# Side-chain substitutions in a minibinder against bacterial cytidine deaminase

A loop phenylalanine was the most distinctive residue of this site on bacterial cytidine deaminase, the enzyme that converts cytidine to uridine. In the starting design, an 81-residue minibinder, side chains from helix 1 gathered around it.

Target sequence: MKDERIEINYKSYDSLAELSDADAELLKKSEEARLNAYAPYSKFHVGAAIRLENGEIILGTNQENAAYPSGMCAERVALYYAGSQFPNSVIESIAVSAPSANALPVPPCGACRQVLLENEQRQIKKIRVLIGQTKGKIIEFDGSESLLPLAFKESFLR

Starting binder sequence: SKFDAMSPEEIMFNVGSAAYSGDVVAMEELVEAALKKYDQFSPEERMFVLMRYLEQLENAFMMTGDESYIERAVDAIRRFN

Computed backbone of the complex, before any changes:
Amino acid sequence: MKDERIEINYKSYDSLAELSDADAELLKKSEEARLNAYAPYSKFHVGAAIRLENGEIILGTNQENAAYPSGMCAERVALYYAGSQFPNSVIESIAVSAPSANALPVPPCGACRQVLLENEQRQIKKIRVLIGQTKGKIIEFDGSESLLPLAFKESFLR
Amino acid sequence: SKFDAMSPEEIMFNVGSAAYSGDVVAMEELVEAALKKYDQFSPEERMFVLMRYLEQLENAFMMTGDESYIERAVDAIRRFN
């Protein structure tokens, strides 16, 4: 048996001012979108914003449902809309904004990572992922493969 | 857990956060806290909590093959009557 290691590289920004104007705009739009979330059960409001190569910005918000199969996260709302309305367009980046008390935002995982991977395979280009709020730290991953949960790394490395 | 002192509204907020992040440990603690305050939640809120937990358990089982996640799902279904 052999111990293996996986490294996950990401960029960290101390504030919105450290982002490019385009990335800052995208994160702002994702945060503003939270106001349109439908979260009557948790009040946990998430916004997402996708930038396409054609210049379009597509918004998504989480849509809660008490029934498990009917709810949808903000990221998938935006990604599925992009796939439906702009099926041949390349997705450059996605910004996701969720409430966080921690210094390091938790990246999306599970189903959202799988949808990002599918889109990257289809377009043959990684999607940059920005996670944060307009106040506080912001993190960036280059592609969905880098979106492993930070808490997951210890069990995965064993 | 720290969630036991939270109001029903705070518990629901943290359920949303734990579901978003995929934090199964926090979710299990939140489910226990919700069960201790069961009568303070609406049927819709109870369904929301149960379904978010079952989704996380299903994902954990699919990732690991650990059948204990199935056992926890069955237990949760029974306790949420």
């Amino acid at each position: 048996m052999k111990d293996e290691r996986i490294e996950i590289n990401y960029k960290s920004y101390d504030s919105l001012a450290e982002l490019s104007d385009a990335d800052a705009e995208l994160l702002k739009k994702s945060e503003e979108a939270r106001l349109n979330a439908y979260a009557p059960y948790s009040k946990f409001h998430v916004g997402a914003a996708i930038r396409l190569e054609n210049g379009e910005i597509i918004l998504g918000t989480n849509q809660e449902n008490a029934a498990y199969p009917s709810g949808m996260c903000a990221e998938r709302v935006a990604l599925y809309y992009a796939g439906s309305q702009f099926p041949n367009s390349v997705i450059e980046s996605i910004a996701v904004s969720a409430p966080s008390a921690n210094a390091l935002p938790v990246p999306p995982c599970g189903a959202c990572r799988q949808v990002l991977l599918e889109n990257e395979q289809r377009q043959i280009k990684k999607i940059r992922v920005l996670i944060g709020q307009t106040k506080g730290k912001i993190i960036e991953f280059d592609g969905s493969e880098s979106l492993l949960p930070l808490a997951f790394k210890e069990s995965f490395l064993r | 857990s720290k969630f036991d002192a939270m109001s029903p509204e705070e518990i629901m907020f943290n359920v949303g956060s734990a579901a978003y992040s995929g934090d199964v440990v926090a979710m299990e603690e939140l489910v226990e806290a919700a069960l201790k305050k069961y009568d303070q939640f609406s049927p819709e809120e109870r369904m929301f909590v149960l379904m978010r937990y079952l989704e996380q358990l299903e994902n954990a089982f699919m990732m690991t093959g650990d059948e204990s996640y199935i056992e926890r799902a069955v237990d949760a279904i029974r306790r949420f009557n």

All structures were computed, so every effect on binding described here is a prediction and not a measurement.

The phenylalanine, target Phe44, lay against binder Phe13, Ser17 and Tyr20. Binder helix 3 met target Tyr41 and the loop running from Glu64 to Tyr68. Each variant was built from, and compared with, the best design up to that point, termed the parent.

## The pocket beside target Phe44

Once Tyr20→Trp and Met63→Asn were introduced, the binder was predicted to bind more tightly, and this variant became the parent. Trp20 kept the tyrosine's contacts with target Phe44, Val46, Val96 and Ala98 and also reached Val106. It formed a hydrogen bond to target Glu75, and its backbone bonded to that of Cys109. On helix 3, Asn63 gave up the methionine's contact with target Phe152 and found no stable partner. The indole, with its larger nonpolar surface and NH donor, plausibly suited this pocket, although neither substitution was tested alone.

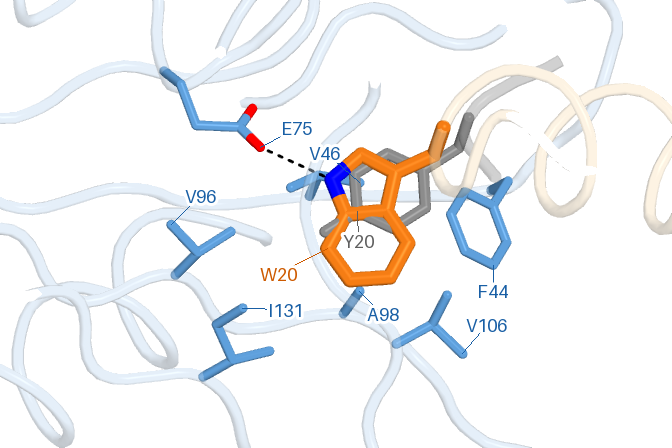
Tyr20→Trp, with the old side chain in gray, the new one in orange, and target residues including Phe44, Val46, Glu75 and Val106 in blue. Dashes in these pictures mark polar contacts in a single prediction; the text follows the consensus of the predictions, so the two can differ.

## Helix 3 along the target Tyr41 and Tyr68 loops

Glu55→Ile likely disfavored complex formation, according to the prediction, and was dropped. The glutamate had only grazed target Pro69, whereas the isoleucine rested against Tyr68. The added nonpolar contact did not explain the decline, which suggested that the acidic group had a value of its own.

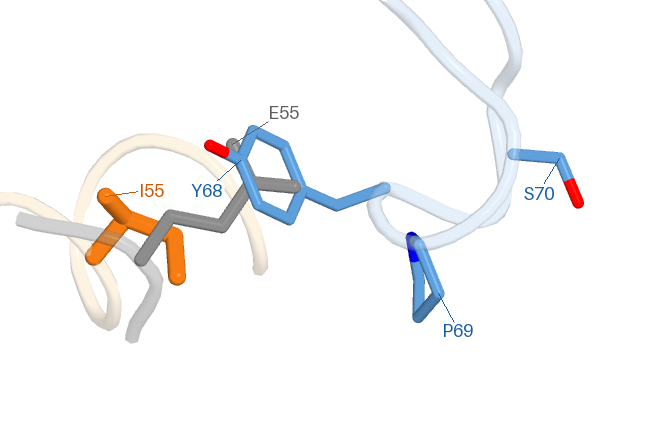
Glu55→Ile beside target Tyr68, Pro69 and Ser70.

With Glu55→Tyr, the modelled hold on the target loosened greatly, and the parent was kept. The variant could not be placed reliably on the target, so no new contacts could be assigned. A bulky, neutral ring may have been a poor replacement for a carboxylate in the vicinity of target Arg76.

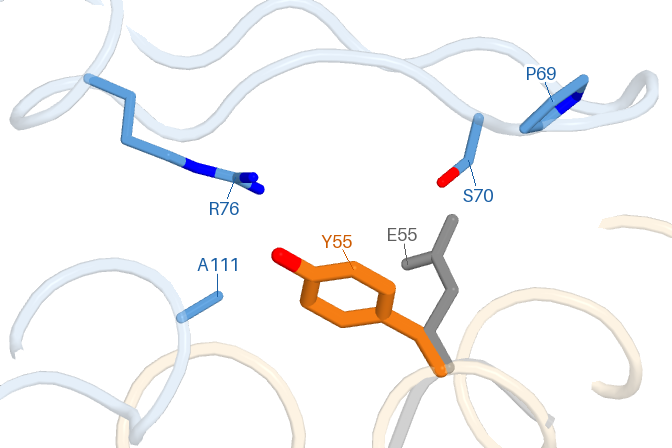
Glu55→Tyr overlaid on the parent's pose, with target Pro69, Ser70, Arg76 and Ala111.

Predicted affinity following Met51→Ala increased relative to the parent, and the substitution was carried forward. Both side chains contacted target Tyr68, so the contacts offered no direct explanation. A methyl group may have sufficed against the ring, and alanine generally favors a helix while having no flexible chain to immobilize on binding.

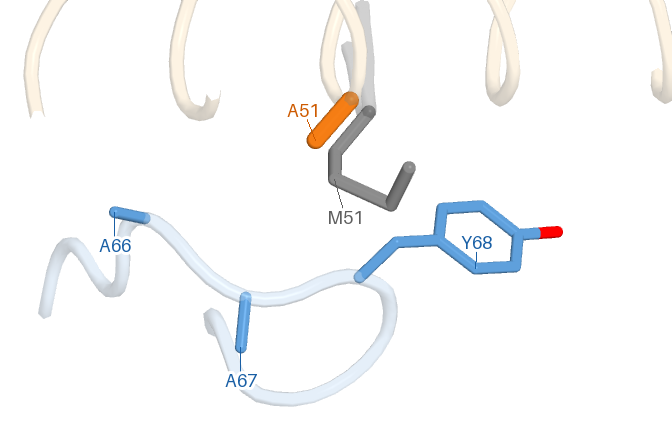
Met51→Ala beside target Ala66, Ala67 and Tyr68.

Met47→Leu and Phe48→Tyr were made together, and the computed outcome for binding was a decline, so neither was kept. Leu47 retained target Ala66 but lost Ala67. Tyr48 stayed against target Tyr41, Ser42 and Glu64, gaining a hydrogen bond to Glu64 but losing Ala66. Elsewhere, binder Glu44 settled against target Tyr41 and binder Glu55 formed a salt bridge with target Arg76, while binder Arg52 lost its hydrogen bond to the target Asn65 backbone. The new interactions apparently failed to offset the losses, but the cost could not be assigned to either substitution.

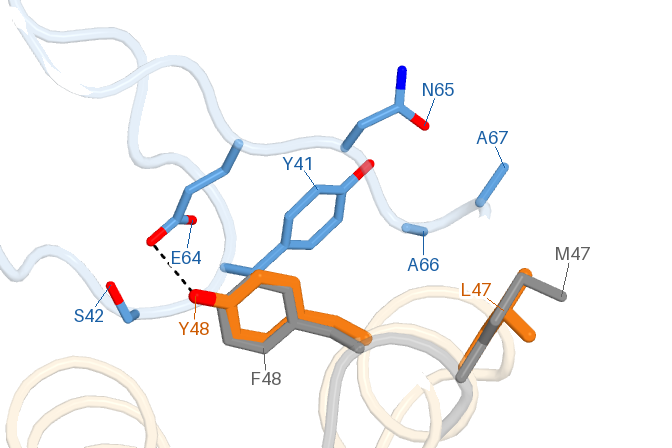
Met47→Leu and Phe48→Tyr with target Tyr41, Ser42 and Glu64 through Ala67.

According to the prediction, the variant carrying Glu44→Val and Met47→Arg bound better than the parent, which it replaced. Binder Glu44 had merely skimmed target Tyr41 and Ala66, whereas Val44 packed against Tyr41. Arg47 reduced the methionine's packing on target Ala66 and Ala67 to a marginal contact with Ala66. A compact nonpolar group against the tyrosine was a plausible source of the gain, though the arginine could also have contributed.

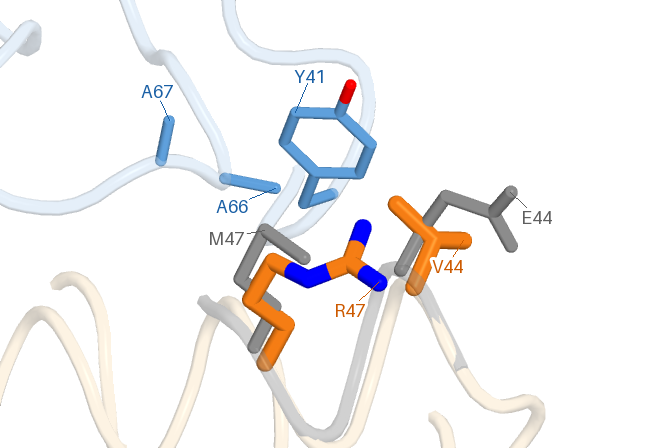
Glu44→Val and Met47→Arg beside target Tyr41, Ala66 and Ala67.

## Target Phe44 and the stretch from Gly110 to Gln114

Once Phe13→Leu and Asn63→Met were introduced, the binder was predicted to bind far more loosely, and both were discarded. On helix 1, Phe13 had spanned target Lys43, Phe44 and Pro99, of which leucine reached only Phe44. Asn63, which in this parent formed a hydrogen bond to target Gln114, gave way to a methionine lying against target Leu150. Loss of the broad aromatic contact, the hydrogen bond or both could have been responsible.

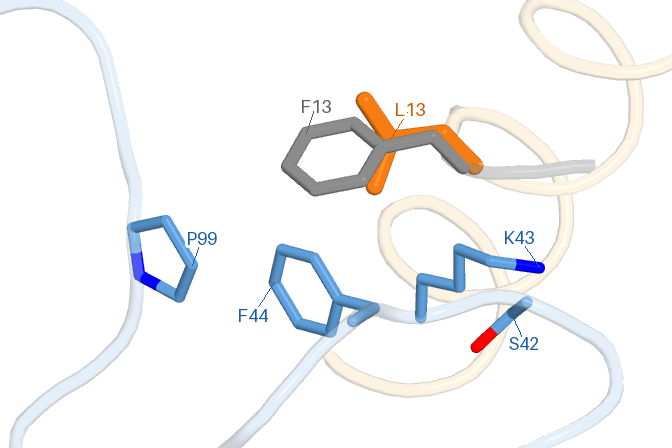
Phe13→Leu beside target Ser42, Lys43, Phe44 and Pro99.

Asn59→Asp, on helix 3, was predicted to leave complex formation essentially unaffected and was not retained. The two similarly shaped side chains both lay against target Gly110, where the added charge seemed to matter little.

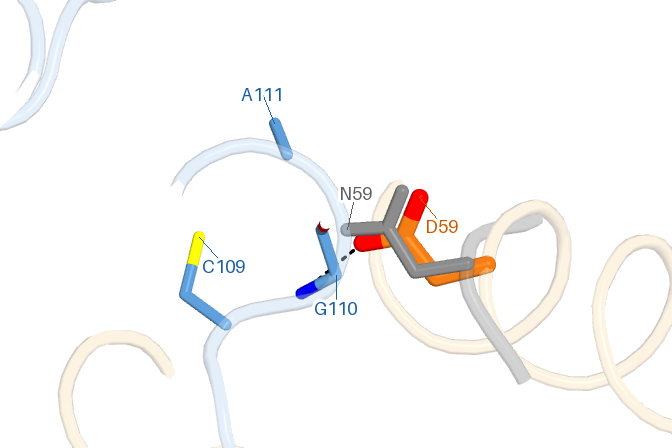
Asn59→Asp beside target Cys109, Gly110 and Ala111.

With Ser17→Ala, the computed hold on the target was about the same, and the parent stood. Alanine met target Phe44 as serine had, suggesting that the hydroxyl added little to this helix 1 contact.

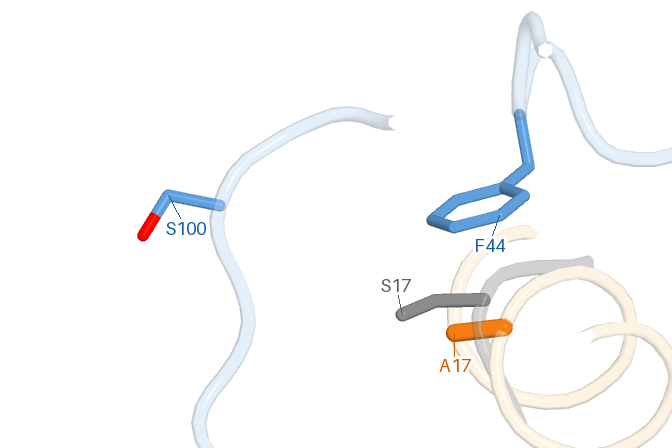
Ser17→Ala beside target Phe44 and Ser100.

## The middle and C-terminal turns of helix 3

Predicted affinity following Glu55→Arg fell far below that of the parent, which was kept. Glu55 had by then come to rest against target Tyr68, but the arginine variant had no well-defined binding mode. Repulsion between the new positive charge and nearby target Arg76 was a reasonable inference.

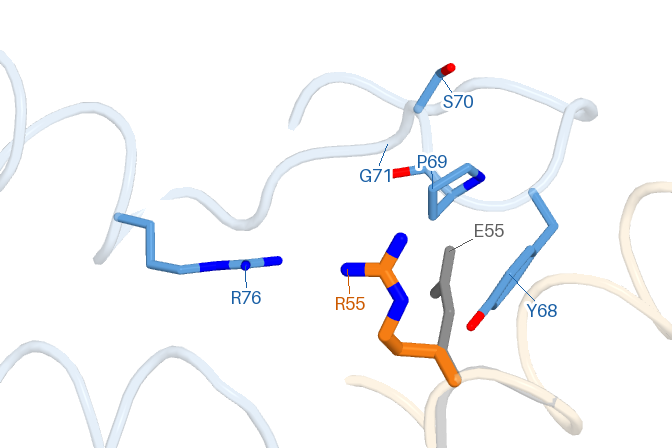
Glu55→Arg overlaid on the parent's pose, with target Tyr68 through Gly71 and Arg76.

Asn59→Trp and Met62→Tyr were combined, and the modelled result was a decline in binding, so the pair was set aside. Trp59 preserved the contact with target Gly110 and extended to Ala111 and Gln114. Neither methionine nor tyrosine at binder position 62 engaged the target consistently. The contacts left this result unexplained, since the wider packing brought no net benefit.

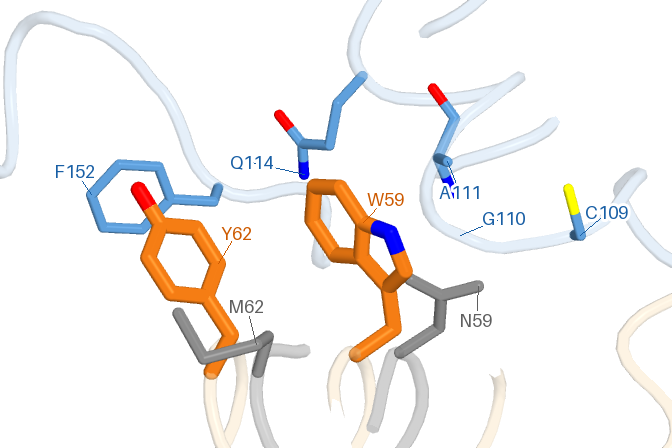
Asn59→Trp and Met62→Tyr with target Cys109, Gly110, Ala111, Gln114 and Phe152.

According to the prediction, the variant with Glu55→Leu and Glu58→Phe bound far worse than the parent, and it was rejected. In the parent, Glu55 lay against target Tyr68 and Glu58 formed a hydrogen bond to it. The variant's placement was too uncertain to show what replaced these interactions. Nonpolar side chains could not have reproduced that bond or any attraction to target Arg76, although their separate effects were not resolved.

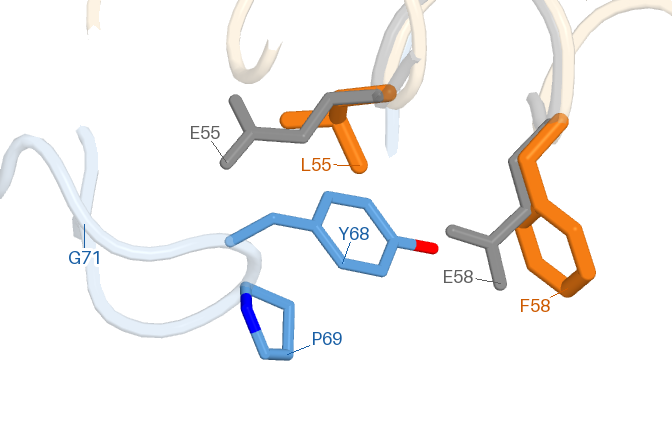
Glu55→Leu and Glu58→Phe overlaid on the parent's pose, with target Tyr68, Pro69 and Gly71.

Once Ala51→Gly and Glu55→Arg were in place, the binder was expected to bind much more loosely, and neither went forward. Both original residues had contacted target Tyr68, and no dependable arrangement emerged for the variant. Glycine removed the methyl group and could have destabilized the helix, but the arginine alone had already caused a large predicted loss, so the effect of glycine remained unknown.

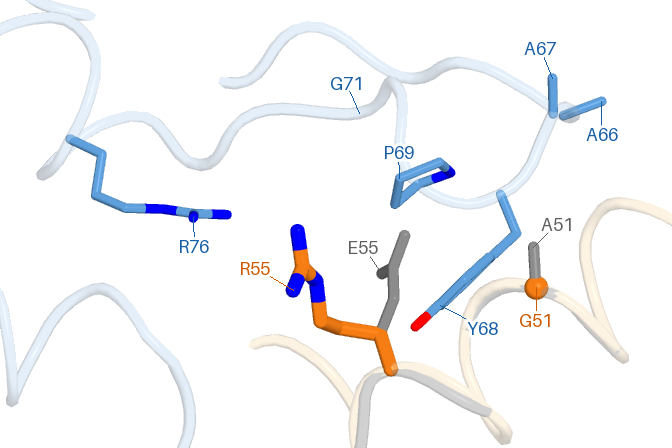
Ala51→Gly and Glu55→Arg overlaid on the parent's pose, with target residues including Ala66, Tyr68 and Arg76.

## Contacts at target Val106, Asn65 and Phe44

Ser21→Ile together with Asn63→Leu was predicted to disfavor complex formation strongly, and the parent was retained. Ser21, on helix 1, had lightly brushed target Val106 and Arg113, while Asn63 had bonded to target Gln114. The variant could not be positioned with confidence. Crowding by the branched isoleucine and loss of the amide's hydrogen bond were both possible causes.

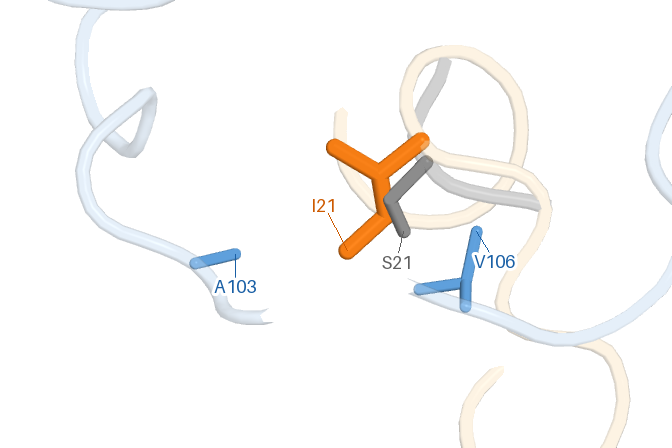
Ser21→Ile overlaid on the parent's pose, with target Ala103 and Val106.

With Arg52→Gln, the predicted hold on the target tightened, and the variant became the parent. The arginine's hydrogen bond from helix 3 to the target Asn65 backbone was lost, leaving glutamine in only faint contact with that residue. However, binder Glu55 gained a salt bridge with target Arg76. Removing a positive charge about one helical turn from Glu55 may have freed the carboxylate to pair with the target.

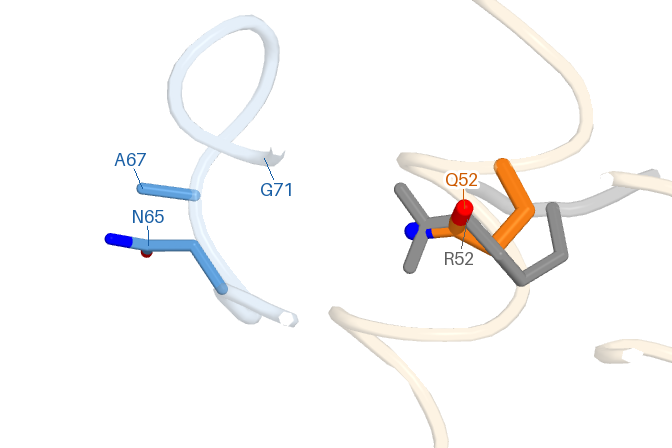
Arg52→Gln beside target Asn65, Ala67 and Gly71.

Computed affinity following Ser17→Ala, now made in this parent, was roughly maintained, and serine was kept. Either residue again lay against target Phe44, consistent with a position that accepted both small side chains.

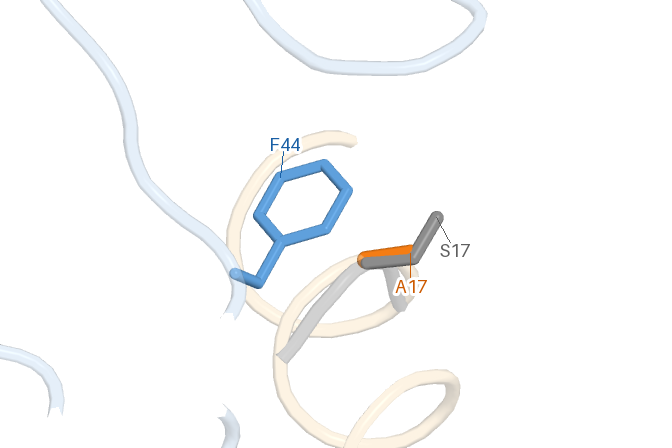
Ser17→Ala beside target Phe44.

## The interface as a whole

The best design carried Tyr20→Trp, Glu44→Val, Met47→Arg, Met51→Ala, Arg52→Gln and Met63→Asn. It was predicted to bind far better than the starting design, and its interface was modelled with confidence.

Final binder sequence: SKFDAMSPEEIMFNVGSAAWSGDVVAMEELVEAALKKYDQFSPVERRFVLAQYLEQLENAFMNTGDESYIERAVDAIRRFN

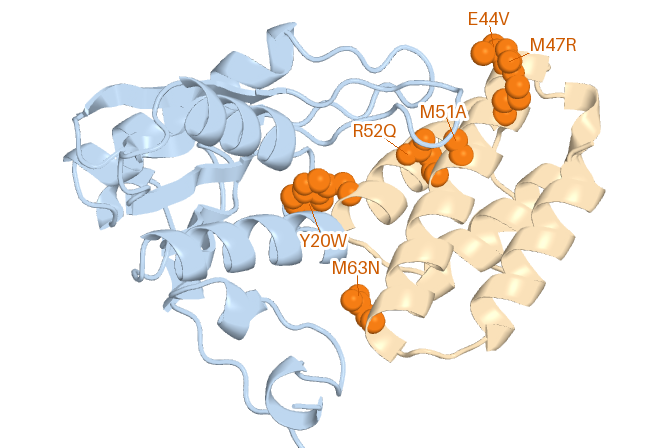
The whole final complex, with the target in pale blue, the binder in pale orange, and side chains that differ from the start as orange spheres.

On binder helix 1, the predictions favored large aromatic residues interspersed with small ones around target Phe44. Trp20 occupied the pocket lined by target Val46, Val96, Ala98, Val106 and Ile131, with hydrogen bonds to Glu75 and the Cys109 backbone, while binder Phe13 covered target Lys43, Phe44 and Pro99. Binder position 17 accepted serine or alanine, and position 21 remained serine.

On helix 3, the favored design placed Val44 and Phe48 against target Tyr41, which Met12 of helix 1 also contacted. Binder Ala51 and Leu54 packed against target Tyr68, and binder Glu58 formed a hydrogen bond to it. The predictions preferred alanine to methionine at position 51, and glutamate at 55 paired with target Arg76, with neutral glutamine in place of arginine at 52.

The clearest change to avoid was replacement of binder Glu55, where isoleucine, tyrosine and arginine each lowered predicted affinity. Leucine at 13, isoleucine at 21, tyrosine at 48, phenylalanine at 58, tryptophan at 59 and nonpolar residues at 63 also warranted caution, although the evidence against them came only from paired substitutions.